# Nanobody recognition of a universal stress protein

The target is a universal stress protein from the Halobacteriales, an order of salt-loving archaea.

Target sequence: MTERILLSLDGSATEGDGAETTDRAEATDRAINHALASAERTGATVHALYVVDTGRYGEPALSSAEIFVDDAEDAGHELLAAVDRRGRERDIVVRTRCCHGRPNEELPAYAAEIDADAVVLAGRRRPGRVRRELERVADTVVAPGALVGG

Starting nanobody sequence: QVQLVESGGGLVQPGGSLRLSCAASGFSFDLYSMTWVRQAPGKGPEWIATIFFFGNTKYDDSTKGRFTISRDNAKNTLYLQMTSLKPEDTALYYCAKDEGFLPSRLDLEKLYRGPGTQVTVSS

The two are predicted to dock like this:
Amino acid sequence: MTERILLSLDGSATEGDGAETTDRAEATDRAINHALASAERTGATVHALYVVDTGRYGEPALSSAEIFVDDAEDAGHELLAAVDRRGRERDIVVRTRCCHGRPNEELPAYAAEIDADAVVLAGRRRPGRVRRELERVADTVVAPGALVGG
Amino acid sequence: QVQLVESGGGLVQPGGSLRLSCAASGFSFDLYSMTWVRQAPGKGPEWIATIFFFGNTKYDDSTKGRFTISRDNAKNTLYLQMTSLKPEDTALYYCAKDEGFLPSRLDLEKLYRGPGTQVTVSS
């Protein structure tokens, strides 16, 4: 049944300090483990998406916006590589993508592009309308870290 | 094949210190969050601390400030430094690889874990 799992990642695990970053690291780890465990059980491909949120870096500015975006891309590629390596150890096919844009627009668009069967959300909470858009595409939409409370 | 082997336990007086080690093999240690869990006789397992692959750490309230989790990725080794030990810390301590682990009581019993190392705090 499940053939394509979208794993949504962002920079929330590494942006900021203190308890909030630690809570976000925990939520991200749970989401990765959930997606990989599900893929191991079902034979699904994990499509890991990291969106560099261009709205967080403000208006287009010459070189400074490009520097912040490049740093976010590097962080995104490192996280995606870690997911890919963990998947390979378990014989799970992982495909990775790092893109720029507004997460609330890019995430539903990518879910539709790959015709995702399931969506696993990590990182920052998304508006209810985004979750409803994802539910139109996928049978299952979960945010494992959000269910721990707090 | 994943292997976890704990060591460093023993008999210690209240107020004492111990450092536990967990030697890991059979997986890419640096890519996984690692967890210490303990179990006293006649009780269910109790989560102690997790070190995430991002490097962040999280502790149960009962051991916060007394226990420190750390890792050495070059040696594939997880550590738990315990200080100010109390009789209620007496338990079998084991490390666990995070395989979809959520810090809930229901998931702790399903962890892939080592055989454990006994810590006994007694006068």
């Amino acid at each position: 049944m499940t053939e394509r799992i979208l794993l949504s990642l962002d920079g929330s695990a590494t942006e900021g300090d203190g308890a909030e970053t630690t809570d976000r690291a925990e939520a991200t780890d749970r989401a990765i483990n959930h997606a990989l465990a599900s893929a191991e059980r079902t034979g699904a491909t994990v499509h890991a998406l990291y969106v560099v949120d261009t709205g967080r870096y403000g208006e287009p500015a010459l070189s400074s916006a490009e520097i912040f975006v490049d740093d976010a891309e590097d962080a995104g590629h490192e996280l995606l590589a870690a997911v890919d390596r963990r998947g390979r150890e378990r014989d799970i096919v992982v495909r990775t993508r790092c893109c720029h844009g507004r997460p609330n627009e890019e995430l539903p668009a990518y879910a539709a592009e790959i015709d995702a069967d399931a969506v696993v959300l990590a990182g920052r909470r998304r508006p209810g309308r985004v979750r409803r858009e994802l539910e139109r595409v996928a049978d299952t939409v979960v945010a494992p870290g959000a269910l721990v409370g707090g | 094949q994943v292997q976890l082997v704990e060591s460093g336990g023993g008999l210690v007086q209240p107020g004492g210190s111990l450092r536990l080690s967990c030697a890991a093999s059979g997986f890419s240690f640096d890519l996984y969050s690692m967890t210490w869990v303990r179990q006293a006789p006649g009780k269910g397992p109790e989560w102690i601390a997790t070190i995430f692959f991002f490097g962040n750490t999280k502790y149960d309230d009962s051991t916060k400030g007394r226990f420190t989790i750390s890792r050495d990725n070059a040696k594939n080794t997880l550590y738990l430094q315990m200080t100010s030990l109390k009789p209620e810390d007496t338990a079998l301590y084991y490390c666990a690889k995070d395989e979809g682990f959520l810090p809930s009581r229901l998931d702790l019993e399903k962890l892939y874990r080592g055989p454990g190392t006994q810590v006994t705090v007694s006068s």

The site is largely helical. Target residues Ala25, Ile32, Leu79 and Ala82 offer nonpolar surface among the charged Asp23, Glu26, Asp29, Arg30, Arg85, Arg86 and Glu89.

All structures, gains and losses described here are computed rather than measured. Numbering is sequential along each chain and follows no antibody scheme. Mutations are always in the binder, and each variant is built from and compared with the baseline, the best design so far.

## 1. S28A and N56H

Should the binder carry S28A and N56H, its predicted affinity falls. Binder Ser28 hydrogen-bonds to target Glu89, and binder Asn56 to target Thr22. Alanine lacks the hydroxyl and histidine is bulkier than asparagine, but no reliable complex emerges to show which matters.

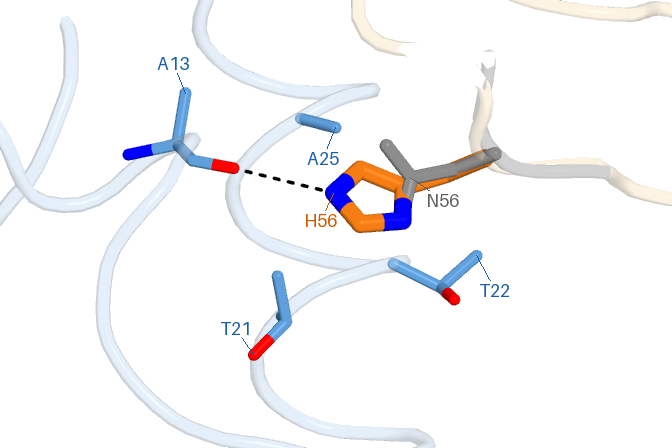
N56H near target Thr22 and Ala25, with the old side chain gray, the new one orange and target residues blue. In every panel, a dashed line is a polar contact in that particular model; some don't hold up in repeat predictions, and the text doesn't count them.

## 2. F53L and L102F

Relative to the baseline, F53L with L102F seems to strongly disfavor the modelled complex. Binder Phe53 rests on target Ile32 and Leu79, and binder Leu102 on target Arg30. The variant cannot be placed confidently; lost aromatic packing or added bulk could be responsible.

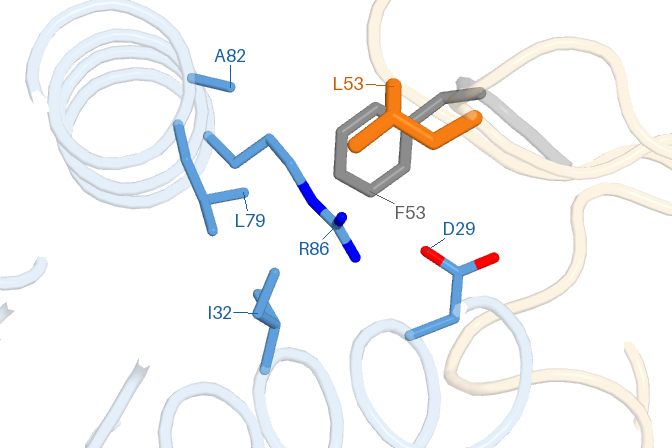
F53L beside target Asp29, Ile32 and Leu79.

## 3. F54L and P103G

F54L with P103G is likely an improvement in predicted binding, and both enter the baseline. Binder Phe54 spreads across target Ala13, Thr14, Ala25, Thr28 and Leu79, whereas leucine keeps only Ala25. Binder position 103 trades a glancing contact with target Glu26 for one with Arg30. Reduced contact does not explain the gain, though an easier fit or a more flexible CDR3 loop might.

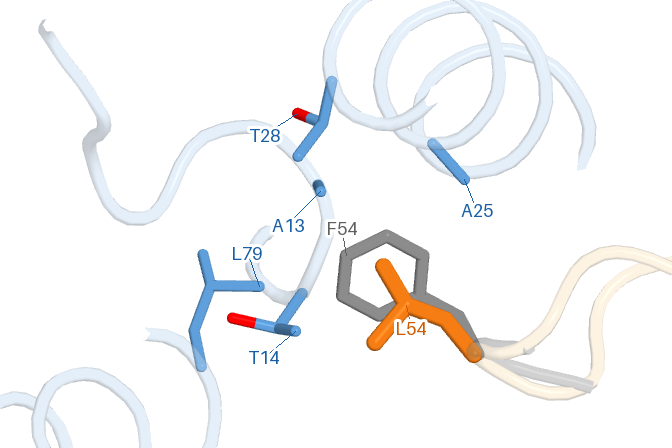
F54L among target Ala13, Thr14, Ala25, Thr28 and Leu79.

## 4. F53T and L102Q

There is reason to expect that F53T with L102Q makes binding much weaker. Binder Phe53 covers target Asp29, Ile32 and Leu79, while binder Leu102 only grazes the site. Threonine probably cannot fill the ring's place, but the variant has no dependable structure and neither mutation is isolated.

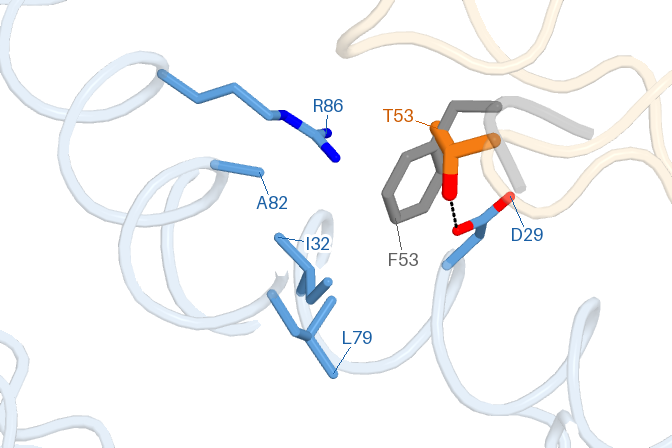
F53T facing target Asp29, Ile32 and Leu79.

## 5. S28H and S33Y

With S28H and S33Y, computed affinity will probably decrease sharply. Binder Ser28 and Ser33 hydrogen-bond to target Glu89 and Asp29, respectively. Rings may not fit where these small hydroxyls meet carboxylates, although the new geometry is unresolved.

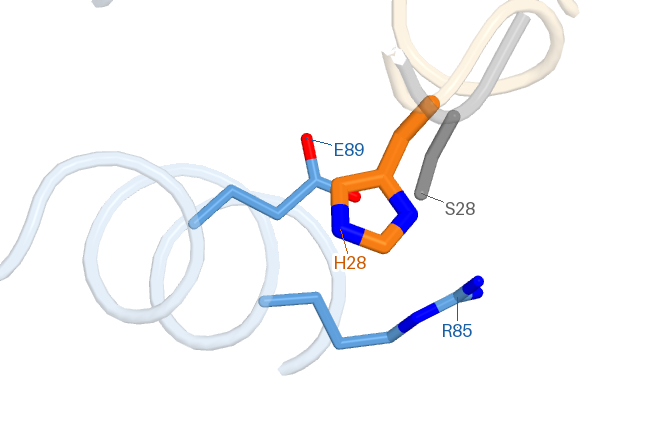
S28H laid onto the baseline pose near target Arg85 and Glu89.

## 6. F52H

F52H is expected to weaken binding greatly. Binder Phe52 lies against target Glu26. The variant finds no convincing placement, perhaps because the smaller, more polar histidine covers the glutamate's methylene groups poorly.

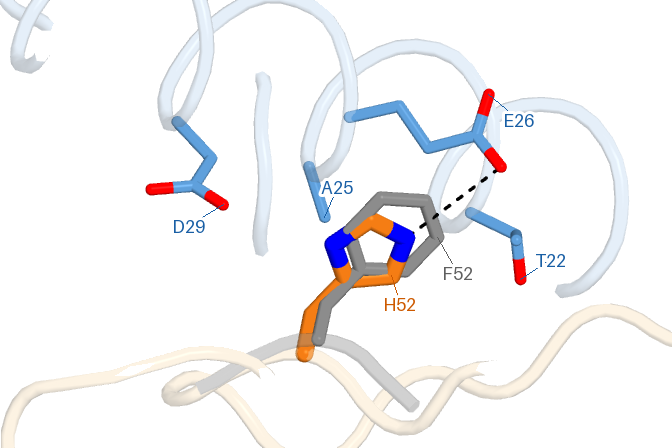
F52H near target Thr22, Ala25, Glu26 and Asp29.

## 7. Y32R

Should the binder carry Y32R, its predicted affinity falls steeply. Binder Tyr32 leans on target Arg86. Arginine removes the aromatic face and brings a like charge, either of which could explain why no trustworthy complex forms.

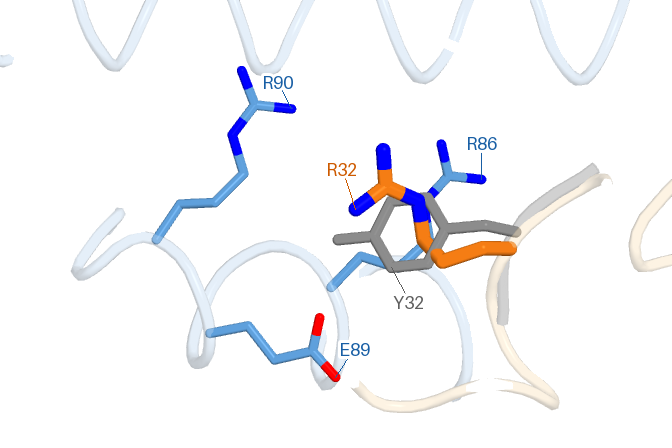
Y32R beside target Arg86, Glu89 and Arg90.

## 8. D30Q and F53Y

Relative to the baseline, D30Q with F53Y seems to disfavor the modelled complex. Binder Asp30 forms a salt bridge with target Arg85, whereas neutral glutamine finds no lasting partner. Binder Tyr53 keeps target Ile32 and Leu79 but loses Asp29. Meanwhile, binder Glu99 gains a salt bridge to target Arg30 but approaches the like-charged Asp29. Either mutation could account for the net loss.

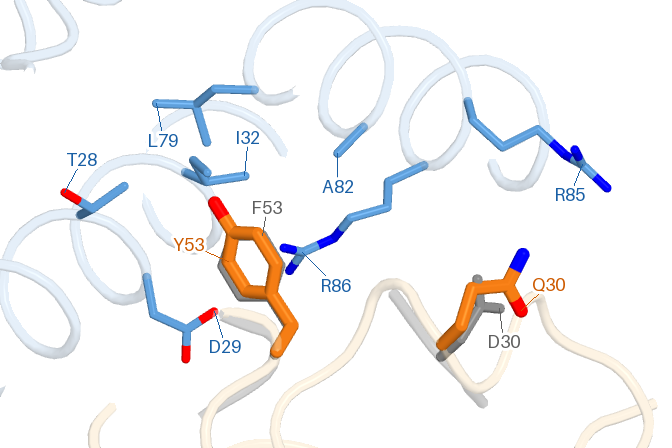
F53Y and D30Q with target Asp29, Ile32, Leu79 and Arg85.

## 9. S28T and L102I

S28T with L102I is likely an improvement in computed binding, and both are carried forward. Binder Thr28 preserves the hydrogen bond to target Glu89 and adds one through the backbone, perhaps because its branched side chain steadies the loop. Binder Ile102 gives up leucine's faint contacts, while binder Phe52 and Lys58 gain packing on target Asp29 and Glu26, respectively. The credit cannot be divided between the mutations.

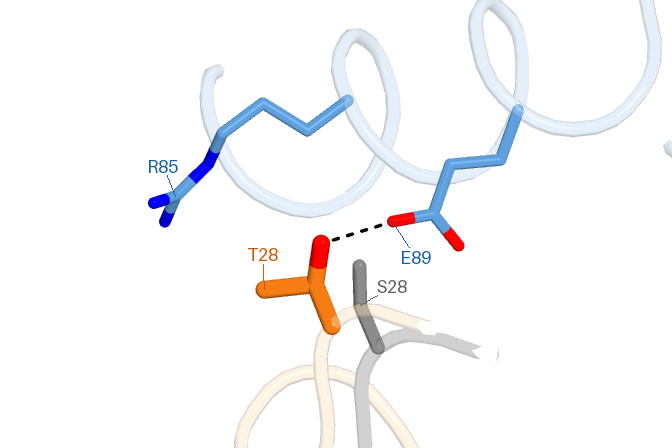
S28T beside target Arg85 and Glu89.

## 10. Y32K and F53H

There is reason to expect that Y32K with F53H makes binding far weaker. Binder Tyr32 now both rests on target Arg86 and hydrogen-bonds to Glu89. Lysine may repel that arginine, and histidine may be too polar for target Ile32 and Leu79, but the variant's contacts remain uncertain.

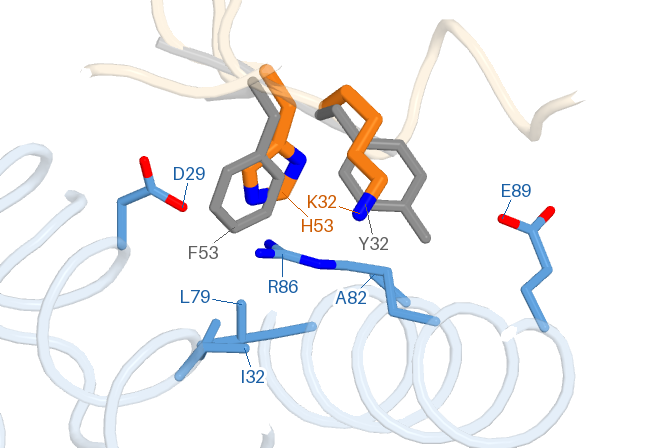
F53H and Y32K laid onto the baseline pose near target Ile32, Leu79, Arg86 and Glu89.

## 11. S33R

With S33R, predicted affinity will probably decrease sharply. Binder Ser33 hydrogen-bonds to target Asp29. Arginine offers a complementary charge yet yields no reliable complex, suggesting that size matters more here.

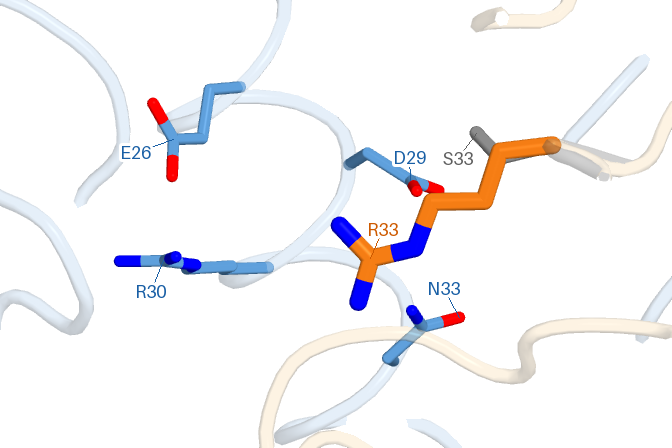
S33R laid onto the baseline pose near target Glu26, Asp29, Arg30 and Asn33.

## 12. Y32W

Y32W is expected to weaken binding greatly. Like tyrosine, binder Trp32 lies against target Arg86 and hydrogen-bonds to target Glu89, so the contacts do not explain the loss.

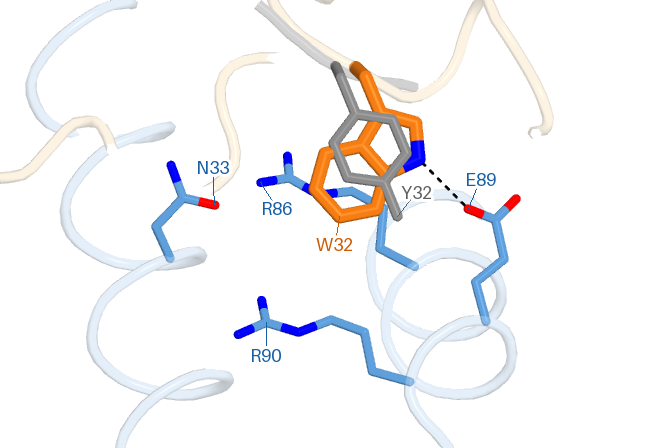
Y32W among target Asn33, Arg86, Glu89 and Arg90.

## 13. N56Y

Should the binder carry N56Y, its modelled affinity falls. Tyrosine retains packing on target Thr22 and Ala25 and reaches Thr21, but loses the hydrogen bond to Thr22. Binder Glu99 gains a backbone hydrogen bond to target Asn33. The ring's bulk may cost more than these additions repay.

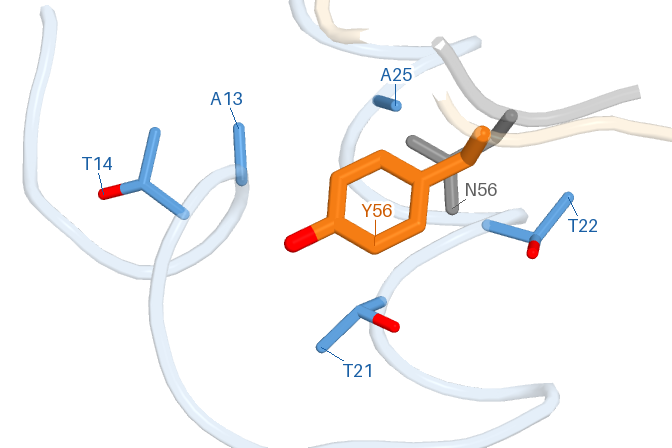
N56Y near target Thr21, Thr22 and Ala25.

## 14. Y32E

Relative to the baseline, Y32E seems to strongly disfavor the computed complex, leaving no credible binding geometry. Glutamate could attract target Arg86, but it lacks tyrosine's ring and may repel target Glu89, the former hydrogen-bond partner.

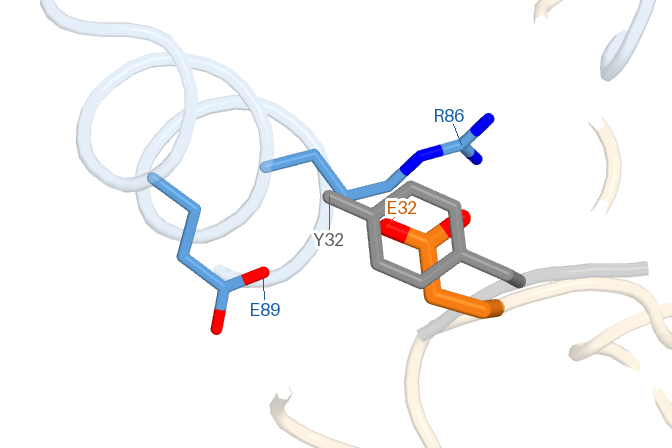
Y32E beside target Arg86 and Glu89.

## 15. N56G

N56G is likely an improvement in predicted binding and joins the baseline. Glycine surrenders asparagine's hydrogen bond and packing, merely brushing target Thr22. However, binder Phe52 shifts from target Asp29 to Thr22, binder Leu54 reaches target Leu79, and binder Thr28 gains a hydrogen bond to target Arg85. Removing the side chain may let the CDR2 loop settle, consistent with the losses seen in variants carrying histidine or tyrosine here.

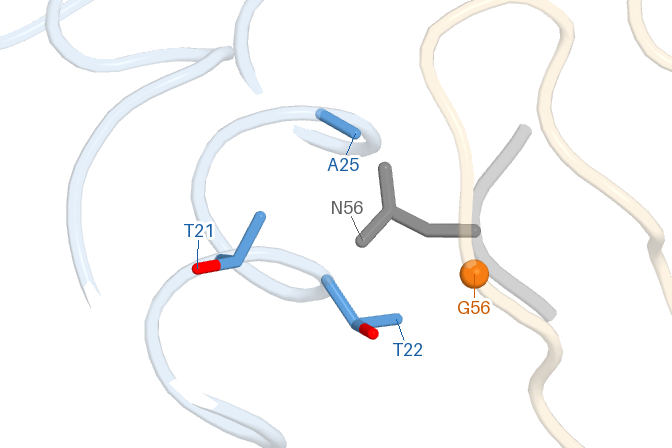
N56G near target Thr21, Thr22 and Ala25.

## 16. F53Y and G55L

There is reason to expect that F53Y with G55L makes binding much weaker. Tyrosine adds a hydroxyl near the target's nonpolar Ile32 and Leu79, and leucine adds bulk where binder Gly55 skims target Thr22 and Ala25. Either could interfere, and the variant cannot be positioned reliably.

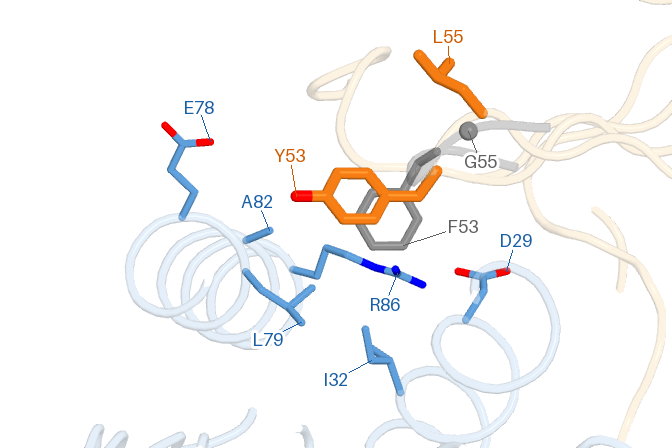
F53Y and G55L with target Asp29, Ile32, Glu78 and Leu79.

## 17. F53L and D98E

With F53L and D98E, computed affinity will probably decrease steeply. Binder Leu53 loses the packing on target Ile32 and Leu79, only grazing Asp29 and Arg86. Binder Asp98 forms a salt bridge with target Arg86 that the longer glutamate does not keep, and binder Leu31 loses its backbone hydrogen bond to the same arginine. Both mutations preserve chemical character, so shape and reach appear to matter.

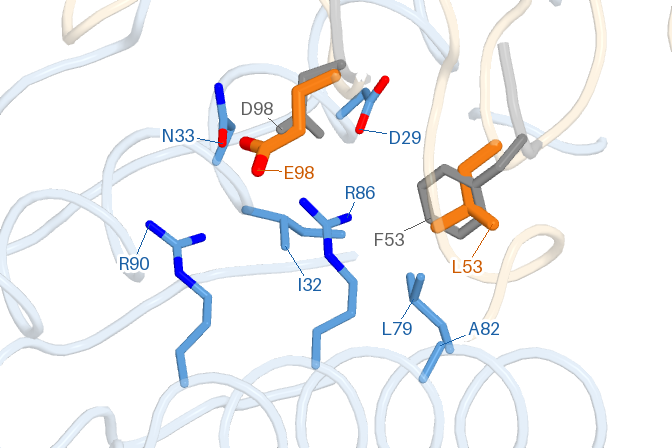
F53L and D98E with target Ile32, Asn33, Leu79 and Arg86.

## The resulting design

Variant 15 is the best overall, carrying S28T, F54L, N56G, L102I and P103G. Its predicted binding is far better than that of the starting design, and its interface is modelled with moderate confidence.

Final sequence: QVQLVESGGGLVQPGGSLRLSCAASGFTFDLYSMTWVRQAPGKGPEWIATIFFLGGTKYDDSTKGRFTISRDNAKNTLYLQMTSLKPEDTALYYCAKDEGFIGSRLDLEKLYRGPGTQVTVSS

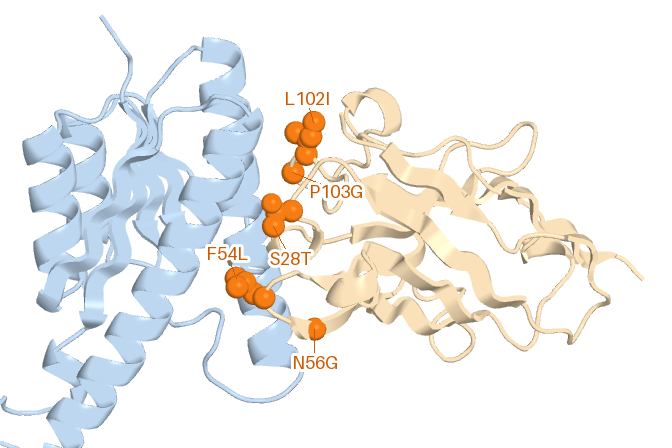
The final complex, with the target pale blue, the binder pale orange and side chains that differ from the start as orange spheres.

## What the target wants from a binder

The predictions favor an aromatic core: binder Tyr32 against target Arg86 and Glu89, binder Phe52 against target Thr22 and Glu26, and binder Phe53 over target Asp29, Ile32 and Leu79. Every replacement at these positions fares worse, although Phe53 is never changed alone. Binder Leu31 and Leu54 extend the nonpolar packing.

Around this core, the favored design places small hydroxyls against acids, with binder Thr28 meeting target Glu89 and binder Ser33 meeting target Asp29. Salt bridges link binder Lys58 to target Asp23 and Glu26, binder Asp98 to target Arg86, and binder Glu99 to target Arg30.

The predictions also favor a compact CDR2 turn, with glycine at binder position 56 and, less certainly, 55. They disfavor bulk there or at binder position 33, charge or tryptophan at 32, and smaller or more polar side chains at 52 and 53.